Q: A tryptophan lies among the helices of this site on bacteriohemerythrin from Comamonadaceae.

The target sequence is: MSSIAMNGFCWKDELLLGNTRMDEEHRTFALLIRGLLDAPDDALAVALDELVVHATQHFEEEDAWMRKLSFPAQACHMQEHAAVLMSAAGVRRRLRNGEFRVVRQFAAELAAWFPPHLQHLDSALAHWIFKHAWGGKPLVFRRNTPSTEAFVNAHVLL

The starting minibinder is: MTKVARAFALYKRLSQAGATRKEKVEAIHKEFGGTLKEAKEFVNYLDAYYFMIENFGTPEQQELF

The two are predicted to dock like this:
Amino acid sequence: MSSIAMNGFCWKDELLLGNTRMDEEHRTFALLIRGLLDAPDDALAVALDELVVHATQHFEEEDAWMRKLSFPAQACHMQEHAAVLMSAAGVRRRLRNGEFRVVRQFAAELAAWFPPHLQHLDSALAHWIFKHAWGGKPLVFRRNTPSTEAFVNAHVLL
Amino acid sequence: MTKVARAFALYKRLSQAGATRKEKVEAIHKEFGGTLKEAKEFVNYLDAYYFMIENFGTPEQQELF
Repeated sequence: MSSIAMNGFCWKDELLLGNTRMDEEHRTFALLIRGLLDAPDDALAVALDELVVHATQHFEEEDAWMRKLSFPAQACHMQEHAAVLMSAAGVRRRLRNGEFRVVRQFAAELAAWFPPHLQHLDSALAHWIFKHAWGGKPLVFRRNTPSTEAFVNAHVLL
Repeated sequence: MTKVARAFALYKRLSQAGATRKEKVEAIHKEFGGTLKEAKEFVNYLDAYYFMIENFGTPEQQELF
């Protein structure tokens, strides 16, 4: 049972991987996890659905990149994505049966899972995308630092 | 095999052997270095991952992991 940082879970810049699209998606994911952690009982179904929609789209995008670029660790990475989605489906079913505590437990476990998944798995993917999508050349030194406008623009573009 | 993959394998082996959380943290820390905090965070991550599978996944999914 994971209890660490449940009350302190939030987006932090230490989660940035340096891939603009991934960073935007991860920031939104973190906000949705926080929203699920904080939701009152009567908002749990909506909060869970919003998180599942985002996670499904985000994982499909990463999985597509892994396949397209022949990412060596794709099988293990995709297994984690699939496990989270299947767990969420099970939790959604139990919520429909009135089991609110299971949703809160799921949110706590997801909060413990998410940052290390980014740090250890998505970081390797971001590095692989950089090497193989750009011909292996490093990013330019003058890369724009992300701003709050990037978050707003991501909502507009979706 | 990557460092992450080796850490997964070590965690699974120790869990199957009935190791405590403390024993898993110590083993990860010893094998892969870094700080004790980083080892604890990695074990928390694996605990959370397998907890979700075991408690929220389908029986078929549980057999895969």

How do they meet?

A: Every structure and outcome here is predicted rather than measured. Binder helix 3 lays Y45, Y49 and M52 against that tryptophan, target W113, while F56 in the following loop rests on target V91, V102 and F106. Each candidate mutates the incumbent, the best binder so far, and is compared with it.

Q: What does M52→K in helix 3 do?

A: It is far inferior by the score. Methionine fits against target F106, E109, L110 and W113, whereas the lysine candidate cannot be placed reliably. A charge probably suits this largely nonpolar patch poorly.

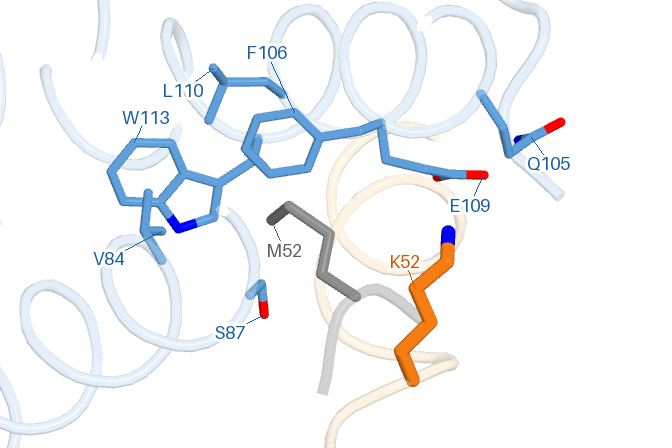
M52→K is overlaid on the earlier pose near target F106, L110 and W113, with the old side chain gray, the new orange and target residues blue. Throughout, dashed lines are the polar contacts of just the one model drawn; the text counts only contacts that most of the models share.

Q: And Y45→W, in the same helix?

A: Expect a large reduction in affinity. Tryptophan keeps the hydrogen bond to target E80 but trades target H117 for H120 and L121, and binder F42 loses target H120. The larger ring may crowd its neighbour.

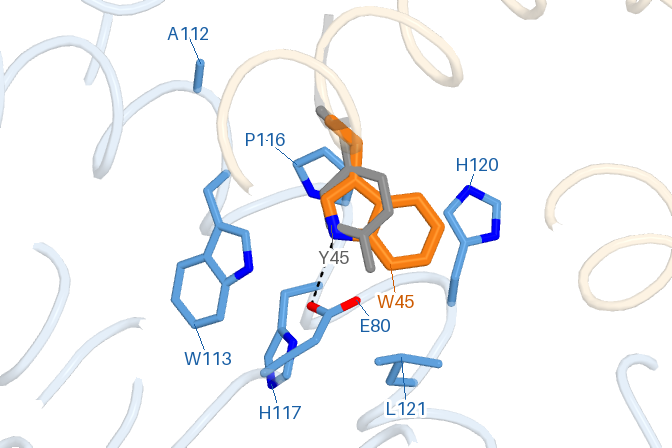
Y45→W is shown with target E80, W113, H117 and H120.

Q: What about G57→N in the loop?

A: The score is essentially unchanged. Glycine only grazes target S87; asparagine hydrogen-bonds to it and touches target M86. Those additions bring no evident advantage, and the start remains the incumbent.

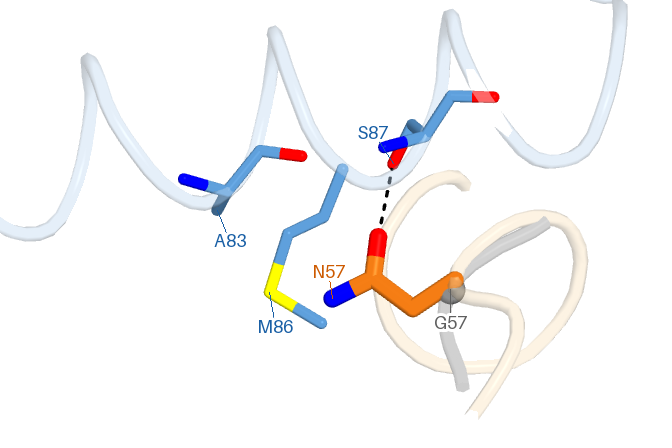
G57→N appears beside target M86 and S87.

Q: How does Y49→L in helix 3 fare?

A: It ties by the score and is not kept. Leucine holds target E80 and W113 but lets go of A83, while binder M52 rearranges its contacts. A smaller nonpolar side chain seems adequate here.

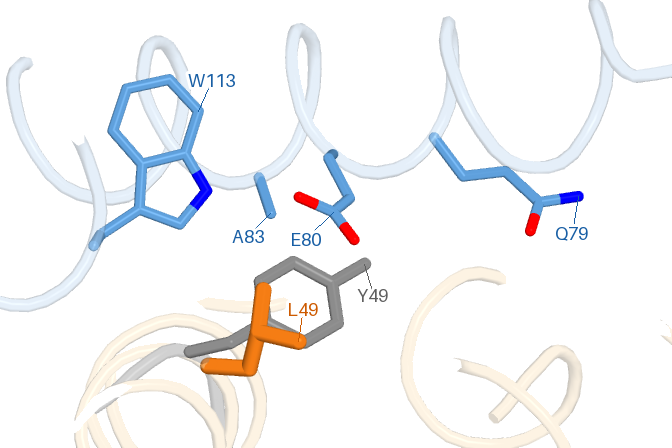
Y49→L is drawn with target E80, A83 and W113.

Q: And Y45→I?

A: This candidate is far inferior by the score, with no dependable binding arrangement. Tyrosine hydrogen-bonds to target E80 and lies against W113, P116 and H117. Isoleucine has neither the hydroxyl nor the ring's reach, and either loss could matter.

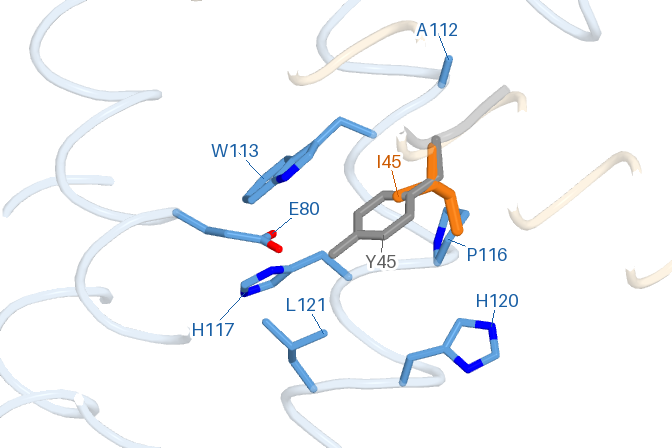
Y45→I is overlaid on the earlier pose near target E80, W113 and P116.

Q: What happens with F42→Q, earlier in helix 3?

A: It is expected to reduce affinity sharply. Phenylalanine rests against target H120, which glutamine hardly reaches. A flat ring probably covers the histidine better than a flexible amide does.

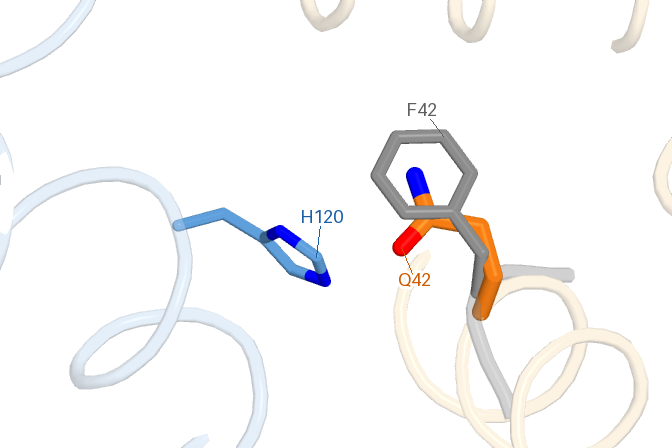
F42→Q is shown beside target H120.

Q: And F51→N, further along that helix?

A: Predicted affinity holds about level, so the incumbent stays. Phenylalanine leans on target Q105 and E109. Asparagine gives up Q105 but adds a hydrogen bond to E109, which may compensate.

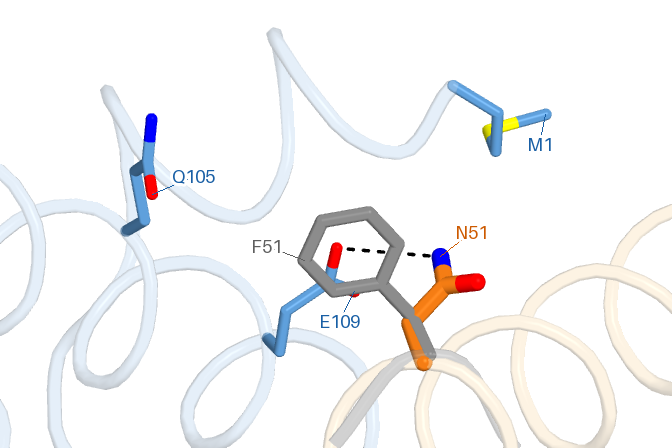
F51→N appears with target Q105 and E109.

Q: What of E54→M, near the end of helix 3?

A: It is superior by the score and becomes the incumbent. Neither side chain touches the target consistently. Elsewhere, binder V4 gains target L121, binder M52 shifts from target F106 and E109 toward V84 and S87, and binder Y49 loses target W113. The benefit may be indirect; the contacts do not settle its cause.

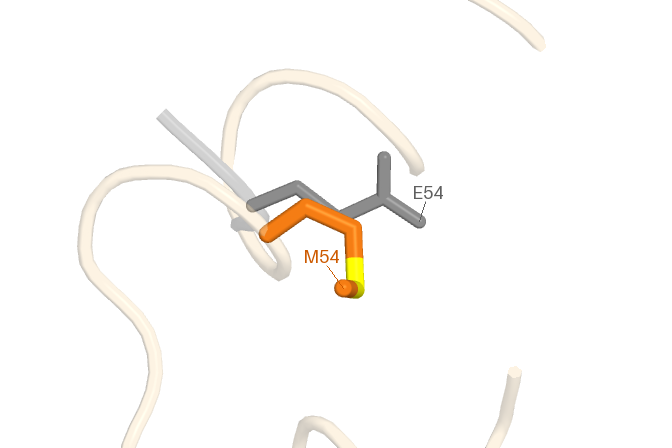
E54→M is shown with no target residue near enough to draw.

Q: With M54 carried forward, what does F56→R in the loop do?

A: It is expected to reduce affinity greatly. In this incumbent, phenylalanine covers target S87, G90 and V91. With arginine no convincing complex emerges, plausibly because that surface offers its charge no partner.

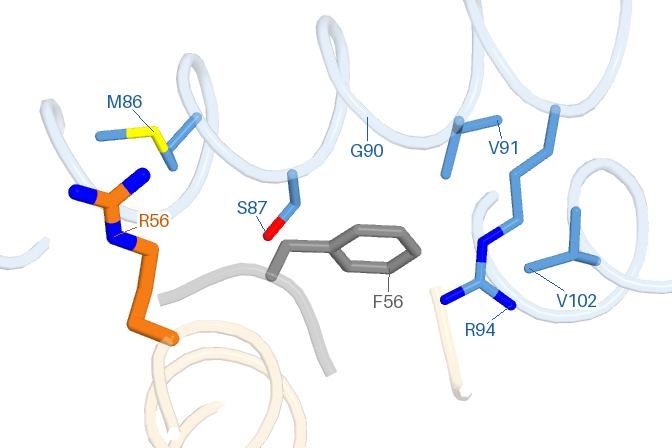
F56→R is overlaid on the earlier pose near target S87, G90 and V91.

Q: And N55→S, at the tip of helix 3?

A: It is neither superior nor inferior by the score, and is set aside. Asparagine only brushes target R94 here and serine makes no lasting contact, so little appears to be lost.

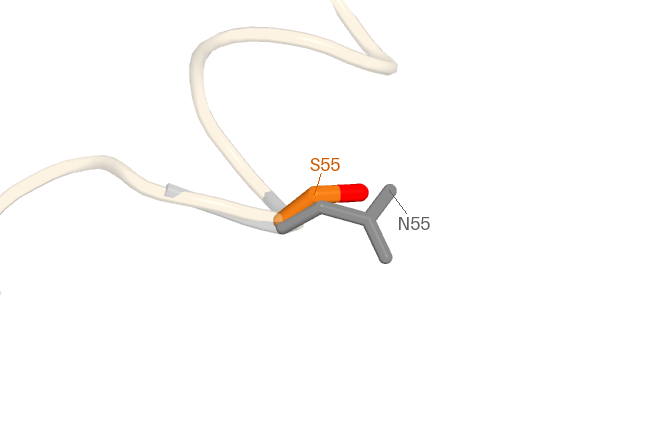
N55→S is shown without target residues, none being close enough.

Q: How about F56→W?

A: The score hardly moves, and phenylalanine stays. Tryptophan preserves the contacts with target S87, G90 and V91 and also reaches V102. The patch seems to accept a larger aromatic ring without rewarding it.

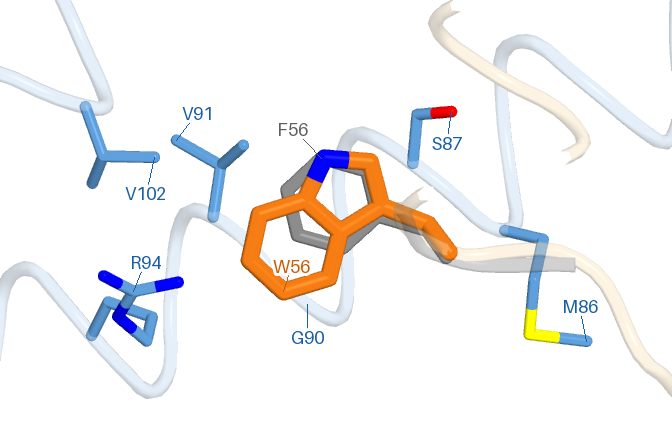
F56→W is drawn with target S87, G90, V91 and V102.

Q: What does reversing a charge in helix 3, E41→K, do?

A: Expected affinity is much the same, and the mutation is not kept. Glutamate skims target P116, and lysine skims both P116 and E14. The position is probably too peripheral for its charge to count.

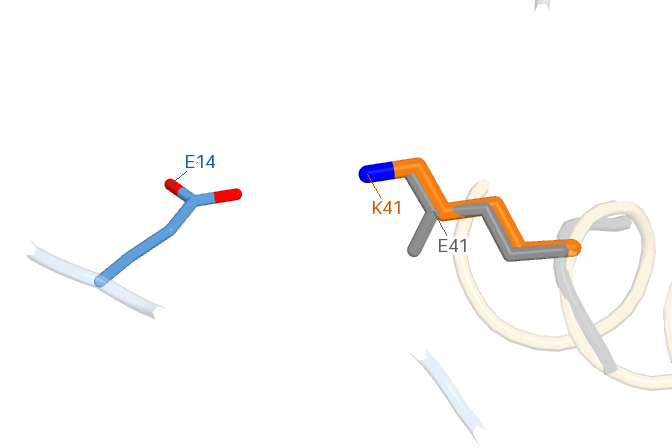
E41→K appears near target E14.

Q: And F51→M?

A: By the score it is far inferior. Methionine keeps target E109 but loses Q105. Asparagine loses Q105 too without penalty, so the difference may be its hydrogen bond, which methionine cannot donate. That is tentative, since the two candidates come from different incumbents.

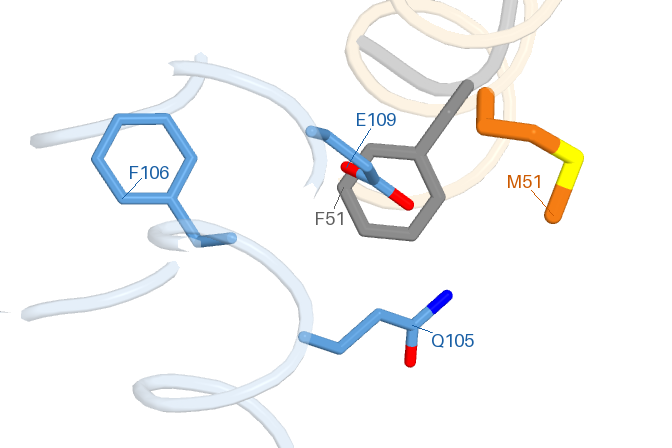
F51→M is shown with target Q105, F106 and E109.

Q: What comes of N55→L?

A: It is expected to reduce affinity. Leucine reaches target Q105 and its backbone hydrogen-bonds to target R94, but binder F51 loses its hold on Q105. Leucine may be competing with that ring, though several other contacts shift too.

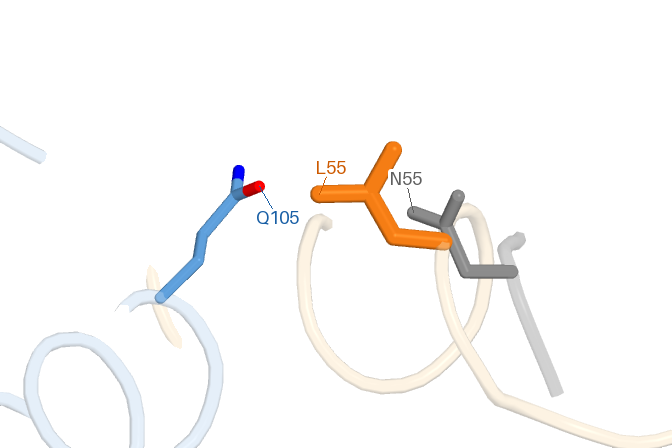
N55→L is drawn beside target Q105.

Q: And A48→I, in the middle of helix 3?

A: That is far inferior by the score. Alanine sits snugly against target E109 and W113, while the isoleucine candidate finds no credible placement. There is probably no room for a branched side chain.

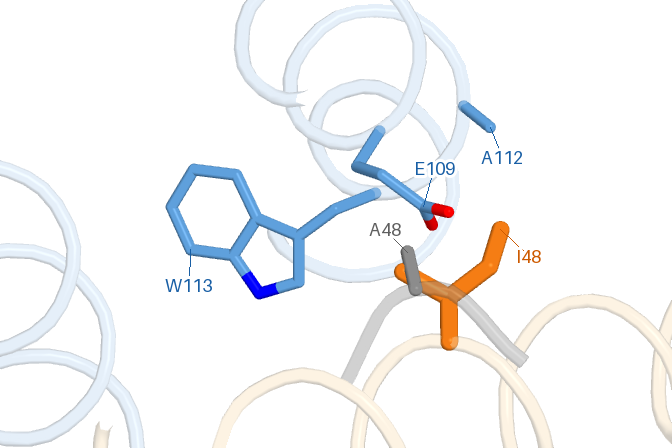
A48→I appears with target E109, A112 and W113.

Q: What about going smaller, with A48→G?

A: A large reduction in affinity is expected here too. Glycine loses target W113 and scarcely meets E109. Alanine's methyl seems to fill a small gap, and glycine may also loosen the helix.

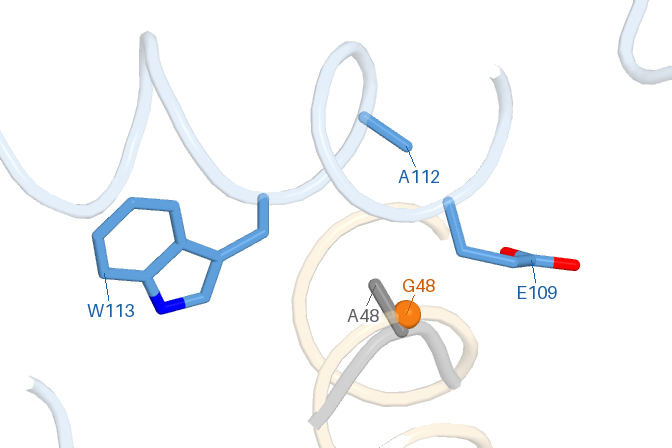
A48→G is shown with target E109, A112 and W113.

Q: How does K3→R in helix 1 compare?

A: It is on a par by the score, leaving the incumbent in place. Lysine has only a glancing contact with target H120, and arginine has no persistent one. Swapping positive side chains at this edge seems immaterial.

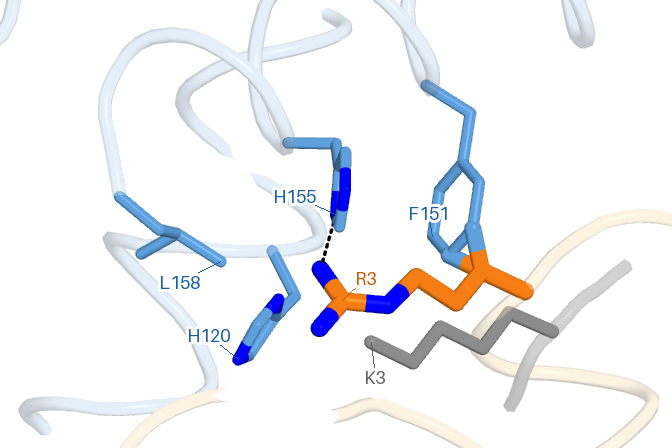
K3→R is drawn with target H120, F151, H155 and L158.

Q: And G57→N, now alongside M54?

A: This time it is expected to enhance affinity, and the candidate becomes the incumbent. Where glycine has no stable contact, asparagine again touches target M86 and hydrogen-bonds to S87. Now binder T2 also meets target A73, and binder V4 and A5 meet target C76, although binder Y45 and M52 shed some contacts. Since the same mutation is neutral with E54, its value appears to depend on M54, perhaps through a shift in how the binder sits.

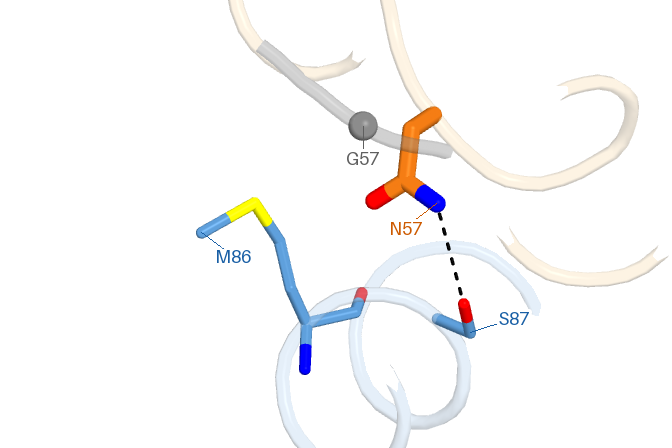
G57→N is shown next to target M86 and S87.

Q: With M54 and N57 in place, what does F56→D do?

A: It is far inferior by the score. Phenylalanine spans target S87, V91, V102, Q105 and F106, and with aspartate the binder has no trustworthy position. As with arginine, a charge on this mostly nonpolar patch is the likely problem.

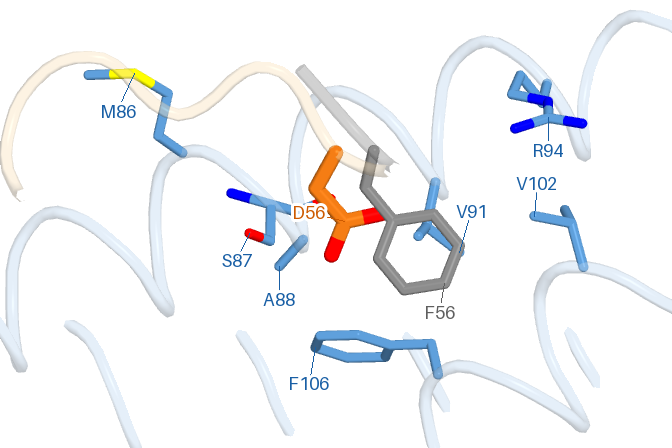
F56→D is overlaid on the earlier pose near target S87, V91, V102 and F106.

Q: Which design is best overall?

A: The one carrying E54→M/G57→N, which is far superior to the start by the score.

Its sequence is: MTKVARAFALYKRLSQAGATRKEKVEAIHKEFGGTLKEAKEFVNYLDAYYFMIMNFNTPEQQELF

Its interface is confidently predicted. Beyond helix 3 and the loop, binder Q61, L64 and F65 gather around target M86, and the backbone of binder L64 hydrogen-bonds to target Q79.

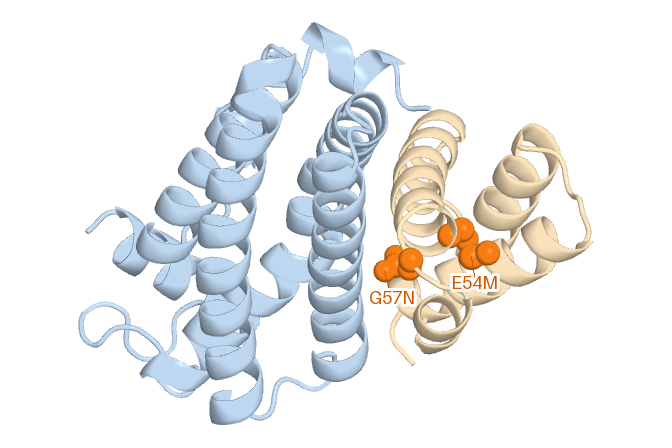
The final complex has the target in pale blue, the binder in pale orange and the E54→M/G57→N side chains as orange spheres.

Q: So what does this target want from a binder?

A: The predictions favor a closely fitted, largely nonpolar helix face over target W113. On the binder, that means a ring at 42 for target H120, tyrosine at 45 for target E80, alanine at 48, and methionine at 52 for target F106 and L110. Loop position 56 suits an aromatic side chain, and asparagine at 57 helps when paired with M54. Position 49 tolerates leucine, and 51 tolerates asparagine but not methionine.

The predictions disfavor lysine at 52, either charge at 56, glutamine at 42, leucine at 55, tryptophan or isoleucine at 45, and growing or shrinking A48.